The binder covered a mostly helical surface of the urease accessory protein UreF from Enterococcus, taking in a cluster of aromatic side chains, a leucine-rich loop and the charged residues around them. It was an 84-residue minibinder built from two helices and a set of strands.

Target sequence: MITNLFLFQMNDSNFPIGSFSHSYGFETYLHQERIKDAEAFEAWLRQFLTHQVLSTDGLAIRKSFEALERESLTDVLEINRELNSLLLPSEMRQANKKMGQQFLNIGNSLMEEALLNNYQLQLKEQQLAPHPAIVFGLLAYCSQADVTETLSVYLLNTTIAMVQNAVRGVPIGQVAGQKIIYRLSQEIPQMTENICNLSNDHFGATAPGIEIAQMQHEFLFARNFMS

Starting binder sequence: GIEVEVFINDKEYTYKLRLRIDKEDVNKLVEATLGFAGFELIEETEEYKVYEGEFEYDPRDDLEKVLEIIAKAIKNLVSFLRSF

Computed backbone of the complex, before any changes:
């Protein structure tokens, strides 16, 4: 049963945050014909959610809720800064920045919460761009959504956005797209539980032995003096 | 297997990731993921392909913090690629 209607408002396609920027460049990439059908797209999307989104956006939202329970906006801002530093093509960084700012501007106009105003002031002071996932979490928190509901809706929003890009870019049919959304939605409760069970220090922790050894054995640390 | 090299440019506050992937581990989904993440194919031999991407880091972070962020990004990417 749906308990927080504002979360559905934020997922609505009429929510004015610049729908094109949600693609993260994926639509352009599909023109290179590397993912050619609905089955391949769905397999890719499942792994993207599981191996990328859960441990970045998902964990960041959960950690932000925990930080807000401790009344630490400072920790939220650090999570935001770290999330901005994750792998993202340069062209998409500007789109992501604009989406986050538009999202925050609308949230401030709807809610008029001191928390959101303080977040915006601190972003300006630190010259930091709002991250859309952090903004989503803050708005959900201010609307009194719990973390589980917030994570599930965020994952659904991401799924829908990526499927709509595939409808245009692969292409896939609209019905095929809805079937993918339906199937992946059945997995979202488990994905949400997985995010909630991740270690709190997973986001910033030194990688366990295998990955540390890979860095020590496979990295060349070099300065590039080229201009 | 997958081998990763990191090159840091402290004048532009960027870093490059160079991935060498054995050809037996390269498929269309791996290449789609690399393209989505901003990597381009720069070398191909009979045994492996090499992909490279360039990324920015926060100028306010010291080297230790930068390496920590890069390590996390590499962990996530490698896990993603190995899922295919």
């Amino acid at each position: 049963m749906i308990t927080n209607l504002f979360l559905f408002q934020m997922n609505d396609s009429n929510f004015p945050i610049g729908s094109f920027s949600h693609s993260y460049g994926f639509e352009t990439y599909l023109h290179q014909e590397r993912i050619k059908d609905a089955e391949a797209f769905e397999a890719w999307l499942r792994q993207f959610l599981t191996h990328q989104v859960l441990s970045t956006d998902g964990l960041a939202i959960r950690k932000s809720f925990e930080a807000l329970e401790r009344e630490s906006l400072t920790d939220v801002l650090e999570i935001n800064r770290e999330l901005n530093s994750l792998l993202l093509p340069s062209e998409m960084r500007q789109a992501n920045k604009k989406m986050g700012q538009q999202f925050l501007n609308i949230g401030n106009s709807l809610m008029e919460e001191a928390l959101l105003n303080n977040y915006q002031l601190q972003l300006k002071e630190q010259q930091l761009a709002p991250h859309p996932a952090i903004v989503f979490g803050l708005l959900a928190y201010c609307s009194q959504a719990d973390v589980t509901e917030t994570l599930s809706v965020y994952l659904l929003n991401t799924t829908i956005a990526m499927v709509q890009n595939a409808v245009r870019g692969v292409p896939i049919g609209q019905v095929a797209g809805q079937k993918i959304i339906y199937r992946l939605s059945q997995e979202i409760p488990q994905m949400t539980e997985n995010i909630c069970n991740l270690s709190n220090d997973h986001f910033g922790a030194t990688a366990p032995g295998i990955e540390i050894a890979q860095m020590q054995h496979e990295f060349l640390f070099a300065r590039n003096f080229m201009s | 297997g997958i081998e990763v090299e990191v090159f840091i440019n402290d004048k532009e506050y960027t870093y490059k990731l160079r991935l060498r992937i054995d050809k037996e581990d390269v498929n269309k989904l791996v290449e789609a993921t690399l393209g989505f993440a901003g990597f381009e194919l720069i070398e191909e031999t009979e045994e492996y392909k090499v992909y490279e991407g360039e990324f920015e880091y926060d100028p306010r972070d010291d080297l230790e913090k930068v390496l920590e962020i890069i390590a996390k990004a590499i962990k996530n990417l490698v896990s993603f690629l190995r899922s295919f």

All structures and binding outcomes here came from computation, and none was measured. Each mutant was made from, and compared with, the best design up to that point, called the template. Changes were always in the binder, and residues of UreF are marked as the target's.

## Mutant 1: E54D

E54D shortened an acidic side chain on strand 4 that only grazed target S90. Compared with the template, it produced equivalent predicted binding. D54 had no lasting contact and the binder shifted in its placement, but the glutamate had probably contributed little. The starting design remained the template.

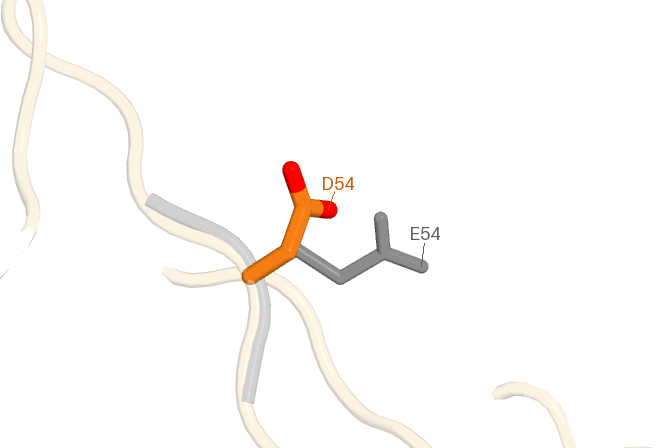
E54D, with the old side chain in gray and the new one in orange; target residues, blue in the close-ups, are too distant to appear here. Dashes in these pictures mark polar contacts in a single prediction; the discussion ignores those that don't recur across predictions.

## Mutant 2: K72H

K72H replaced a helix 2 lysine that formed a salt bridge with target E82, and both lay against target F203 and hydrogen-bonded to its backbone. Following the change, the complex showed improved predicted binding. H72 stayed against target F203 and bonded to the backbone of target S55, while binder Y15, E68 and I69 gained contacts with target S85, G204 and L86, respectively. The compact ring may have seated the helix well enough to outweigh the lost salt bridge. This mutant became the template.

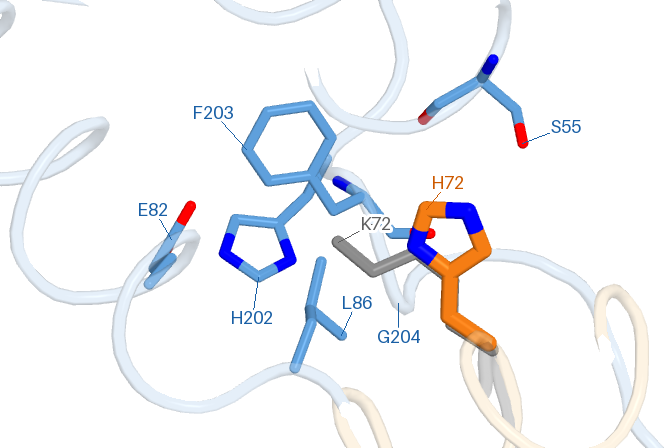
K72H with target S55, E82, L86 and F203.

## Mutant 3: E31D

E31D shortened a helix 1 glutamate that rested against target R34 and paired with its charge. Predicted affinity afterwards stood below that of the template. D31 kept the salt bridge and made a backbone hydrogen bond with target Y29, but no longer packed against the arginine. The extra methylene of glutamate apparently supplied something that charge alone could not.

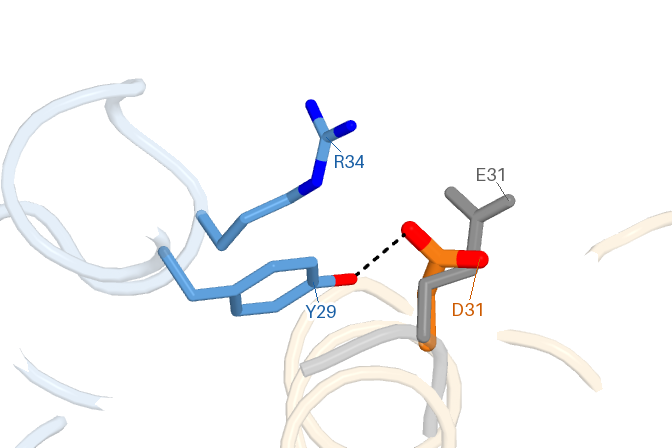
E31D with target Y29 and R34.

## Mutant 4: I2Y+Y15I+F36T

Of the residues changed, I2 had no stable contact, Y15 hydrogen-bonded to the target backbone at S85 and L87, and F36 on helix 1 sat among target F26, W44, F48 and M162. Relative to the template, the three changes produced far looser predicted binding. The binder could not be placed reliably, leaving its new contacts unknown. A small polar threonine would poorly fill an aromatic pocket, which made F36T a plausible cause, although it was not tested alone.

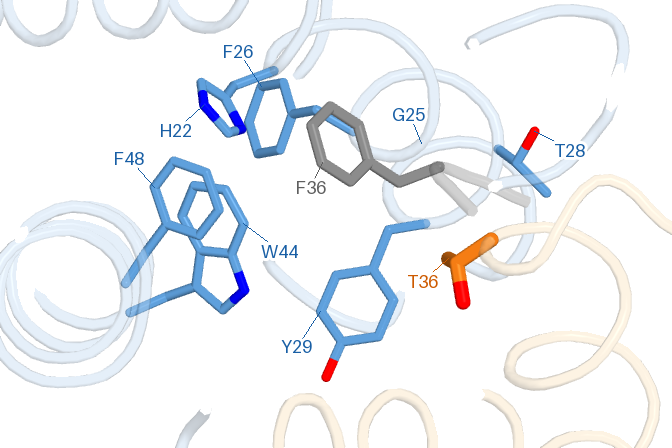
F36T with nearby target residues, including F26, Y29, W44 and F48.

## Mutant 5: E31D+E68D+H72N

These changes affected E31, paired with target R34; E68, lying against target G204; and H72, which contacted target S55 and F203. The resulting complex showed impaired binding in the prediction. D31 kept only its salt bridge, D68 scarcely reached target G204, and N72 bonded instead to the backbone of target H202. The Y15 and I69 contacts gained with histidine also disappeared. Reduced packing was a likely cause, but E31D had been unfavorable alone, so the share of the other two was unclear.

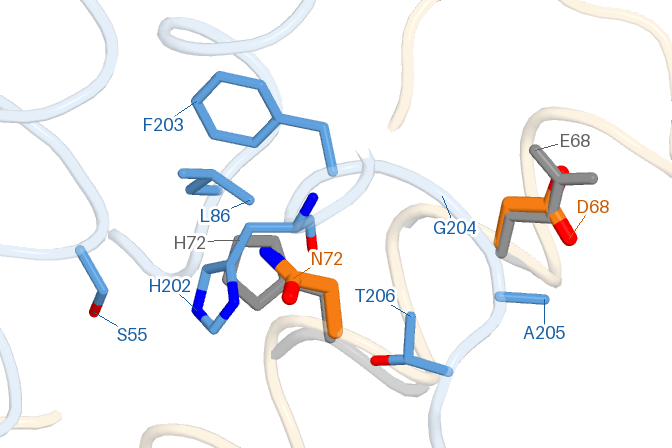
H72N and E68D with target S55, L86 and H202 through T206.

## Mutant 6: D61W

D61W replaced a loop aspartate that formed a salt bridge with target R81 but sat near the like charge of target E78. Computed affinity stood level with that of the template. W61 hydrogen-bonded to target E78 and spread over target R81, E82 and S85, while binder I69 lost its packing against target S85 and L86. Gains and losses seemed to cancel, and the change was not kept.

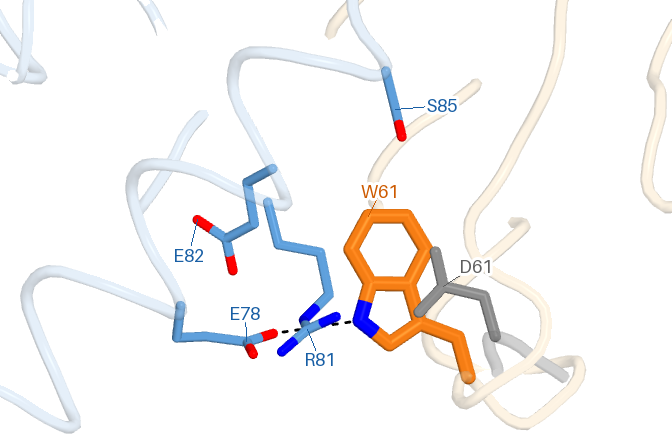
D61W with target E78, R81, E82 and S85.

## Mutant 7: A37F

A37F enlarged a helix 1 alanine that just brushed target P89. Compared with the template, it produced much tighter predicted binding. F37 reached target Q52 and L87, probably filling space that alanine had left empty and burying nonpolar surface between the aromatic cluster and the leucine-rich loop. This mutant became the template.

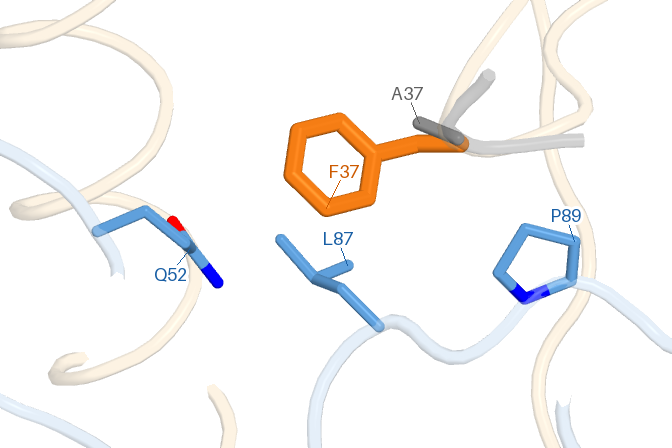
A37F with target Q52, L87 and P89.

## Mutant 8: L67V

L67V trimmed a helix 2 leucine in marginal contact with target I212. Following the change, the modelled complex showed unchanged binding. V67 made no consistent contact, and a backbone hydrogen bond between binder V6 and target A222 was lost. Neither interaction appeared to matter much, and the template was retained.

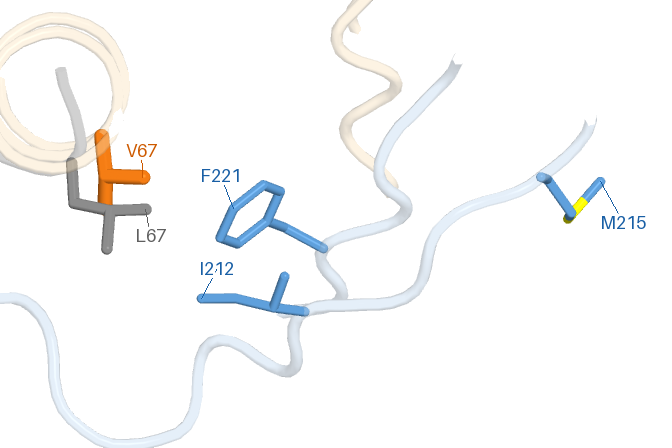
L67V with target I212, M215 and F221.

## Mutant 9: F80V

F80V removed a helix 2 ring nestled among target W44, Q47, F48, H51 and Q52. Predicted affinity fell far below that of the template. V80 reached only target H51, with which binder S79 and S83 lost their contacts. The short, branched valine likely left a gap over the aromatic cluster, and it is also a poor helix former.

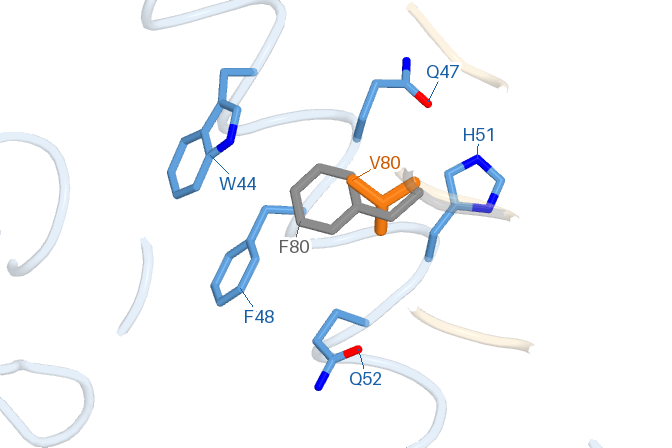
F80V with target W44, Q47, F48, H51 and Q52.

## Mutant 10: K28E+G35A+F80M

Here F80 was changed along with two helix 1 residues: K28, which lay against target R34 and near the like charge of target K36, and G35, which skimmed target Y29. Together the changes produced tighter predicted binding than the template, and all three were carried forward.

M80 still covered target W44, Q47, F48 and H51, suggesting that a long, flexible side chain could reach where valine could not. E28 and A35 touched the target only lightly, while binder V6 and I8 gained backbone hydrogen bonds with target F221 and F219. Glutamate may have relieved repulsion and alanine may have steadied the helix, but no single change could be credited.

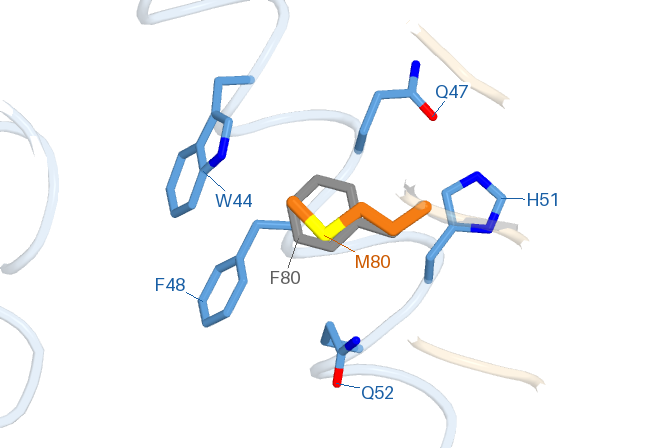
F80M with target W44, Q47, F48, H51 and Q52.

## Mutant 11: I2L+N9L+A32R

On strand 1, I2 grazed target N224, F225 and M226, and N9 grazed target E218; on helix 1, A32 fitted against target R34 and I35. Following their replacement, the complex showed severely impaired predicted binding. Both leucines stayed peripheral. R32 kept the alanine's partners and added target Q32, while binder V6 and Y15 lost hydrogen bonds to the target backbone. A bulky positive residue beside target R34 may have been costly, although its effect was not isolated.

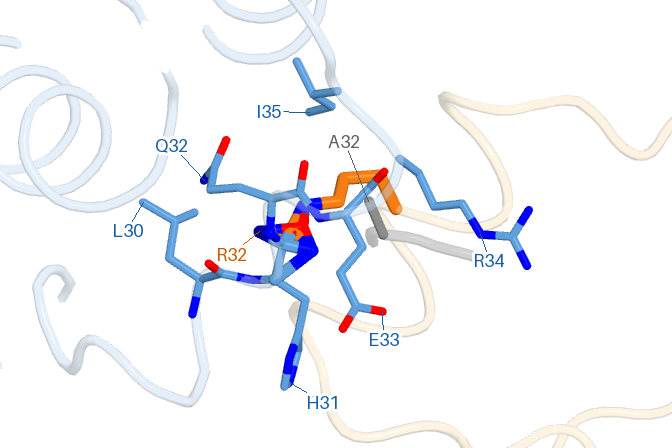
A32R with target L30 through I35.

## Mutant 12: L67I+A73N+R82N

These changes all fell on helix 2, where L67 rested on target I212, A73 rested on target L87, and R82 brushed target M226 and S227. Expected affinity stood below that of the template. I67 drew back from its partner, and N82 remained marginal. N73 contacted target L86 and L87, bonding to the latter's backbone, while binder E56 lost its salt bridge with target R93. Burying a polar amide against leucines may have cost more than the bond returned, though the other changes could have contributed.

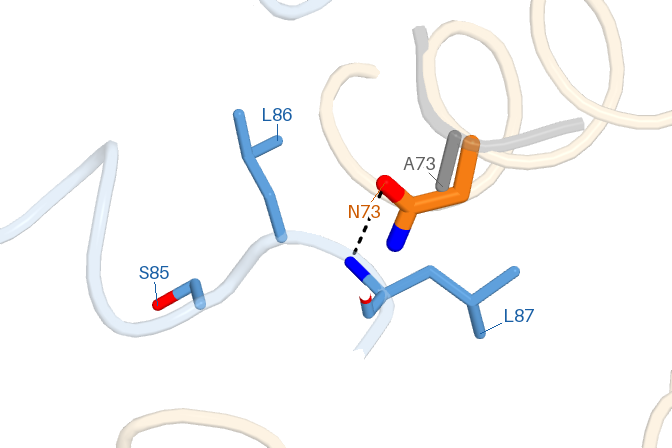
A73N with target S85, L86 and L87.

## Mutant 13: L77I

L77I moved the branch point of a helix 2 side chain lying against target L87. Set beside the template, it produced equivalent computed binding and was not kept. I77 only skimmed target Q52 and L87, and the backbone bonds of binder V6 and I8 were lost. Binder F37 gained contact with target F48, which perhaps compensated.

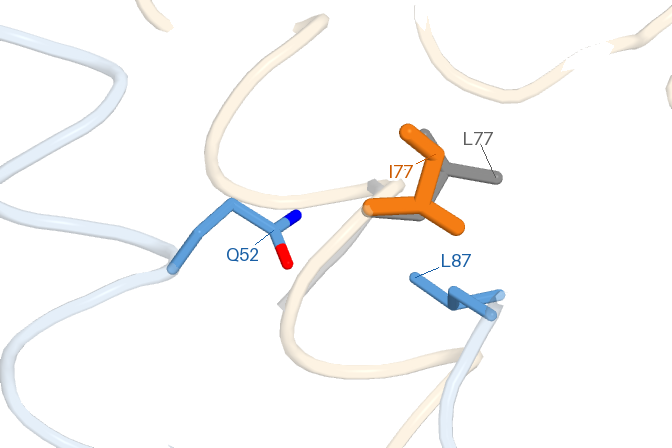
L77I with target Q52 and L87.

## Mutant 14: G1M+E28D+R82I

Before these changes, G1 had no regular partner, E28 lightly touched target R34 and K36, and R82 lightly touched target M226 and S227. Afterwards the complex showed unchanged predicted binding. M1 engaged target M226 and S227, I82 settled against target S227, and D28 stayed marginal. Binder E56 lost packing with target R93, and binder S79 lost its bond to target H51. Contacts at the target's presumably mobile chain end may have been worth little, or were offset by those losses. The template stayed.

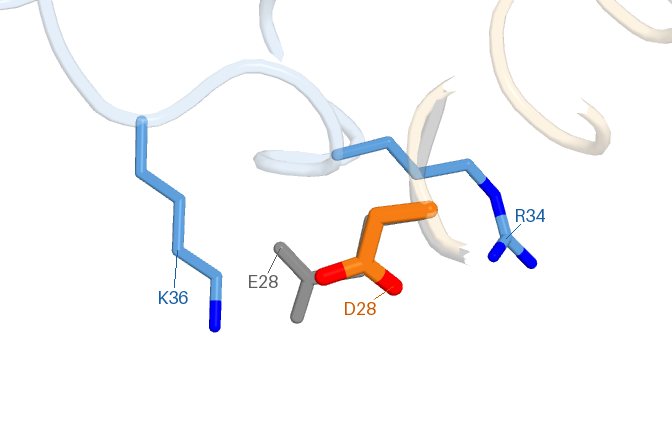
E28D with target R34 and K36.

## Mutant 15: F36L

F36L replaced the ring that, in this template, sat among target Y24, L30, W44 and F48. Predicted affinity stood below that of the template. L36 still contacted target Y24, F26, Y29, W44 and F48, so the contacts alone did not explain the drop. A larger, flat ring probably fitted these aromatic neighbors better.

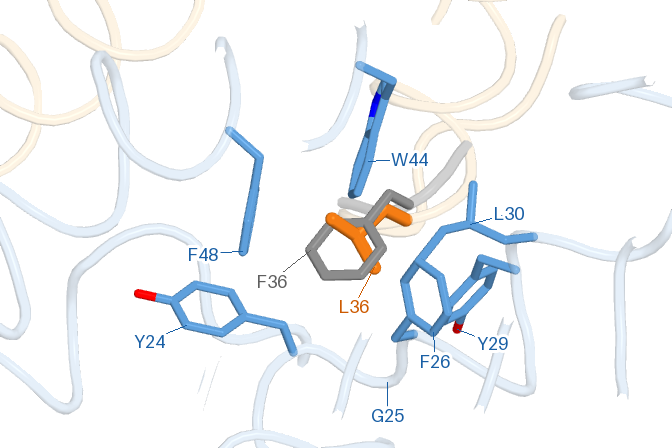
F36L with target Y24, F26, Y29, L30, W44 and F48.

## Mutant 16: I2A

I2A cut back a strand 1 residue in glancing contact with target N224, F225 and M226. Following the change, the complex showed unchanged binding in the prediction, and the template was retained. A2 had no persistent contact, and the backbone bonds of binder V6 and I8 again disappeared, suggesting that this strand edge added little.

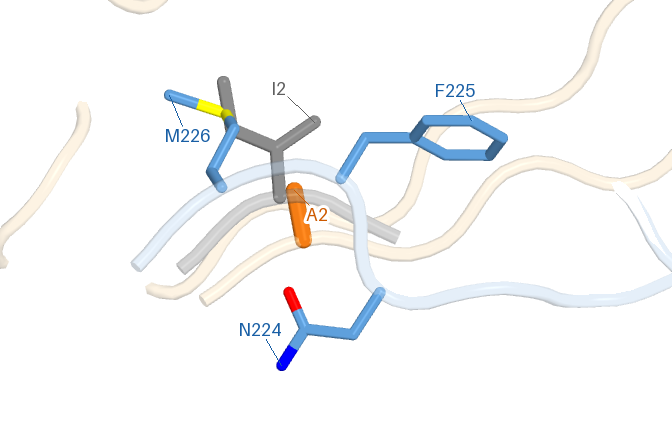
I2A with target N224, F225 and M226.

## Overall design and target preferences

The best design was mutant 10, which carried K28E+G35A+A37F+K72H+F80M and was predicted to bind far better than the start.

Final binder sequence: GIEVEVFINDKEYTYKLRLRIDKEDVNELVEATLAFFGFELIEETEEYKVYEGEFEYDPRDDLEKVLEIIAHAIKNLVSMLRSF

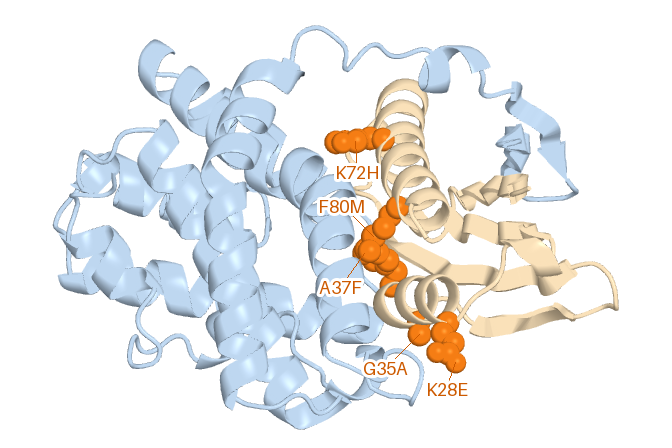
The whole final complex, with the target in pale blue, the binder in pale orange and side chains that differ from the start as orange spheres.

The predictions favored large hydrophobic side chains at binder positions 36, 37 and 80. Phenylalanine suited 36, against target W44 and F48, and also 37, where it spanned target Q52 and L87. Position 80 needed the reach of phenylalanine or methionine. Around this core, the predictions preferred histidine to lysine at 72 and glutamate to aspartate at 31. An acidic residue at 28 and alanine at 35 were supported only in combination with other changes. The substitutions tried alone at 2, 54, 61, 67 and 77 made little difference, as did the mutant with added contacts at the target's chain end.

The clearest things to avoid, by these predictions, were smaller side chains at 36, 37 and 80. Less certainly, since the evidence came from combined changes, they favored keeping alanine at 32 and 73, avoiding a bulky positive residue beside target R34 and a polar one against target L87.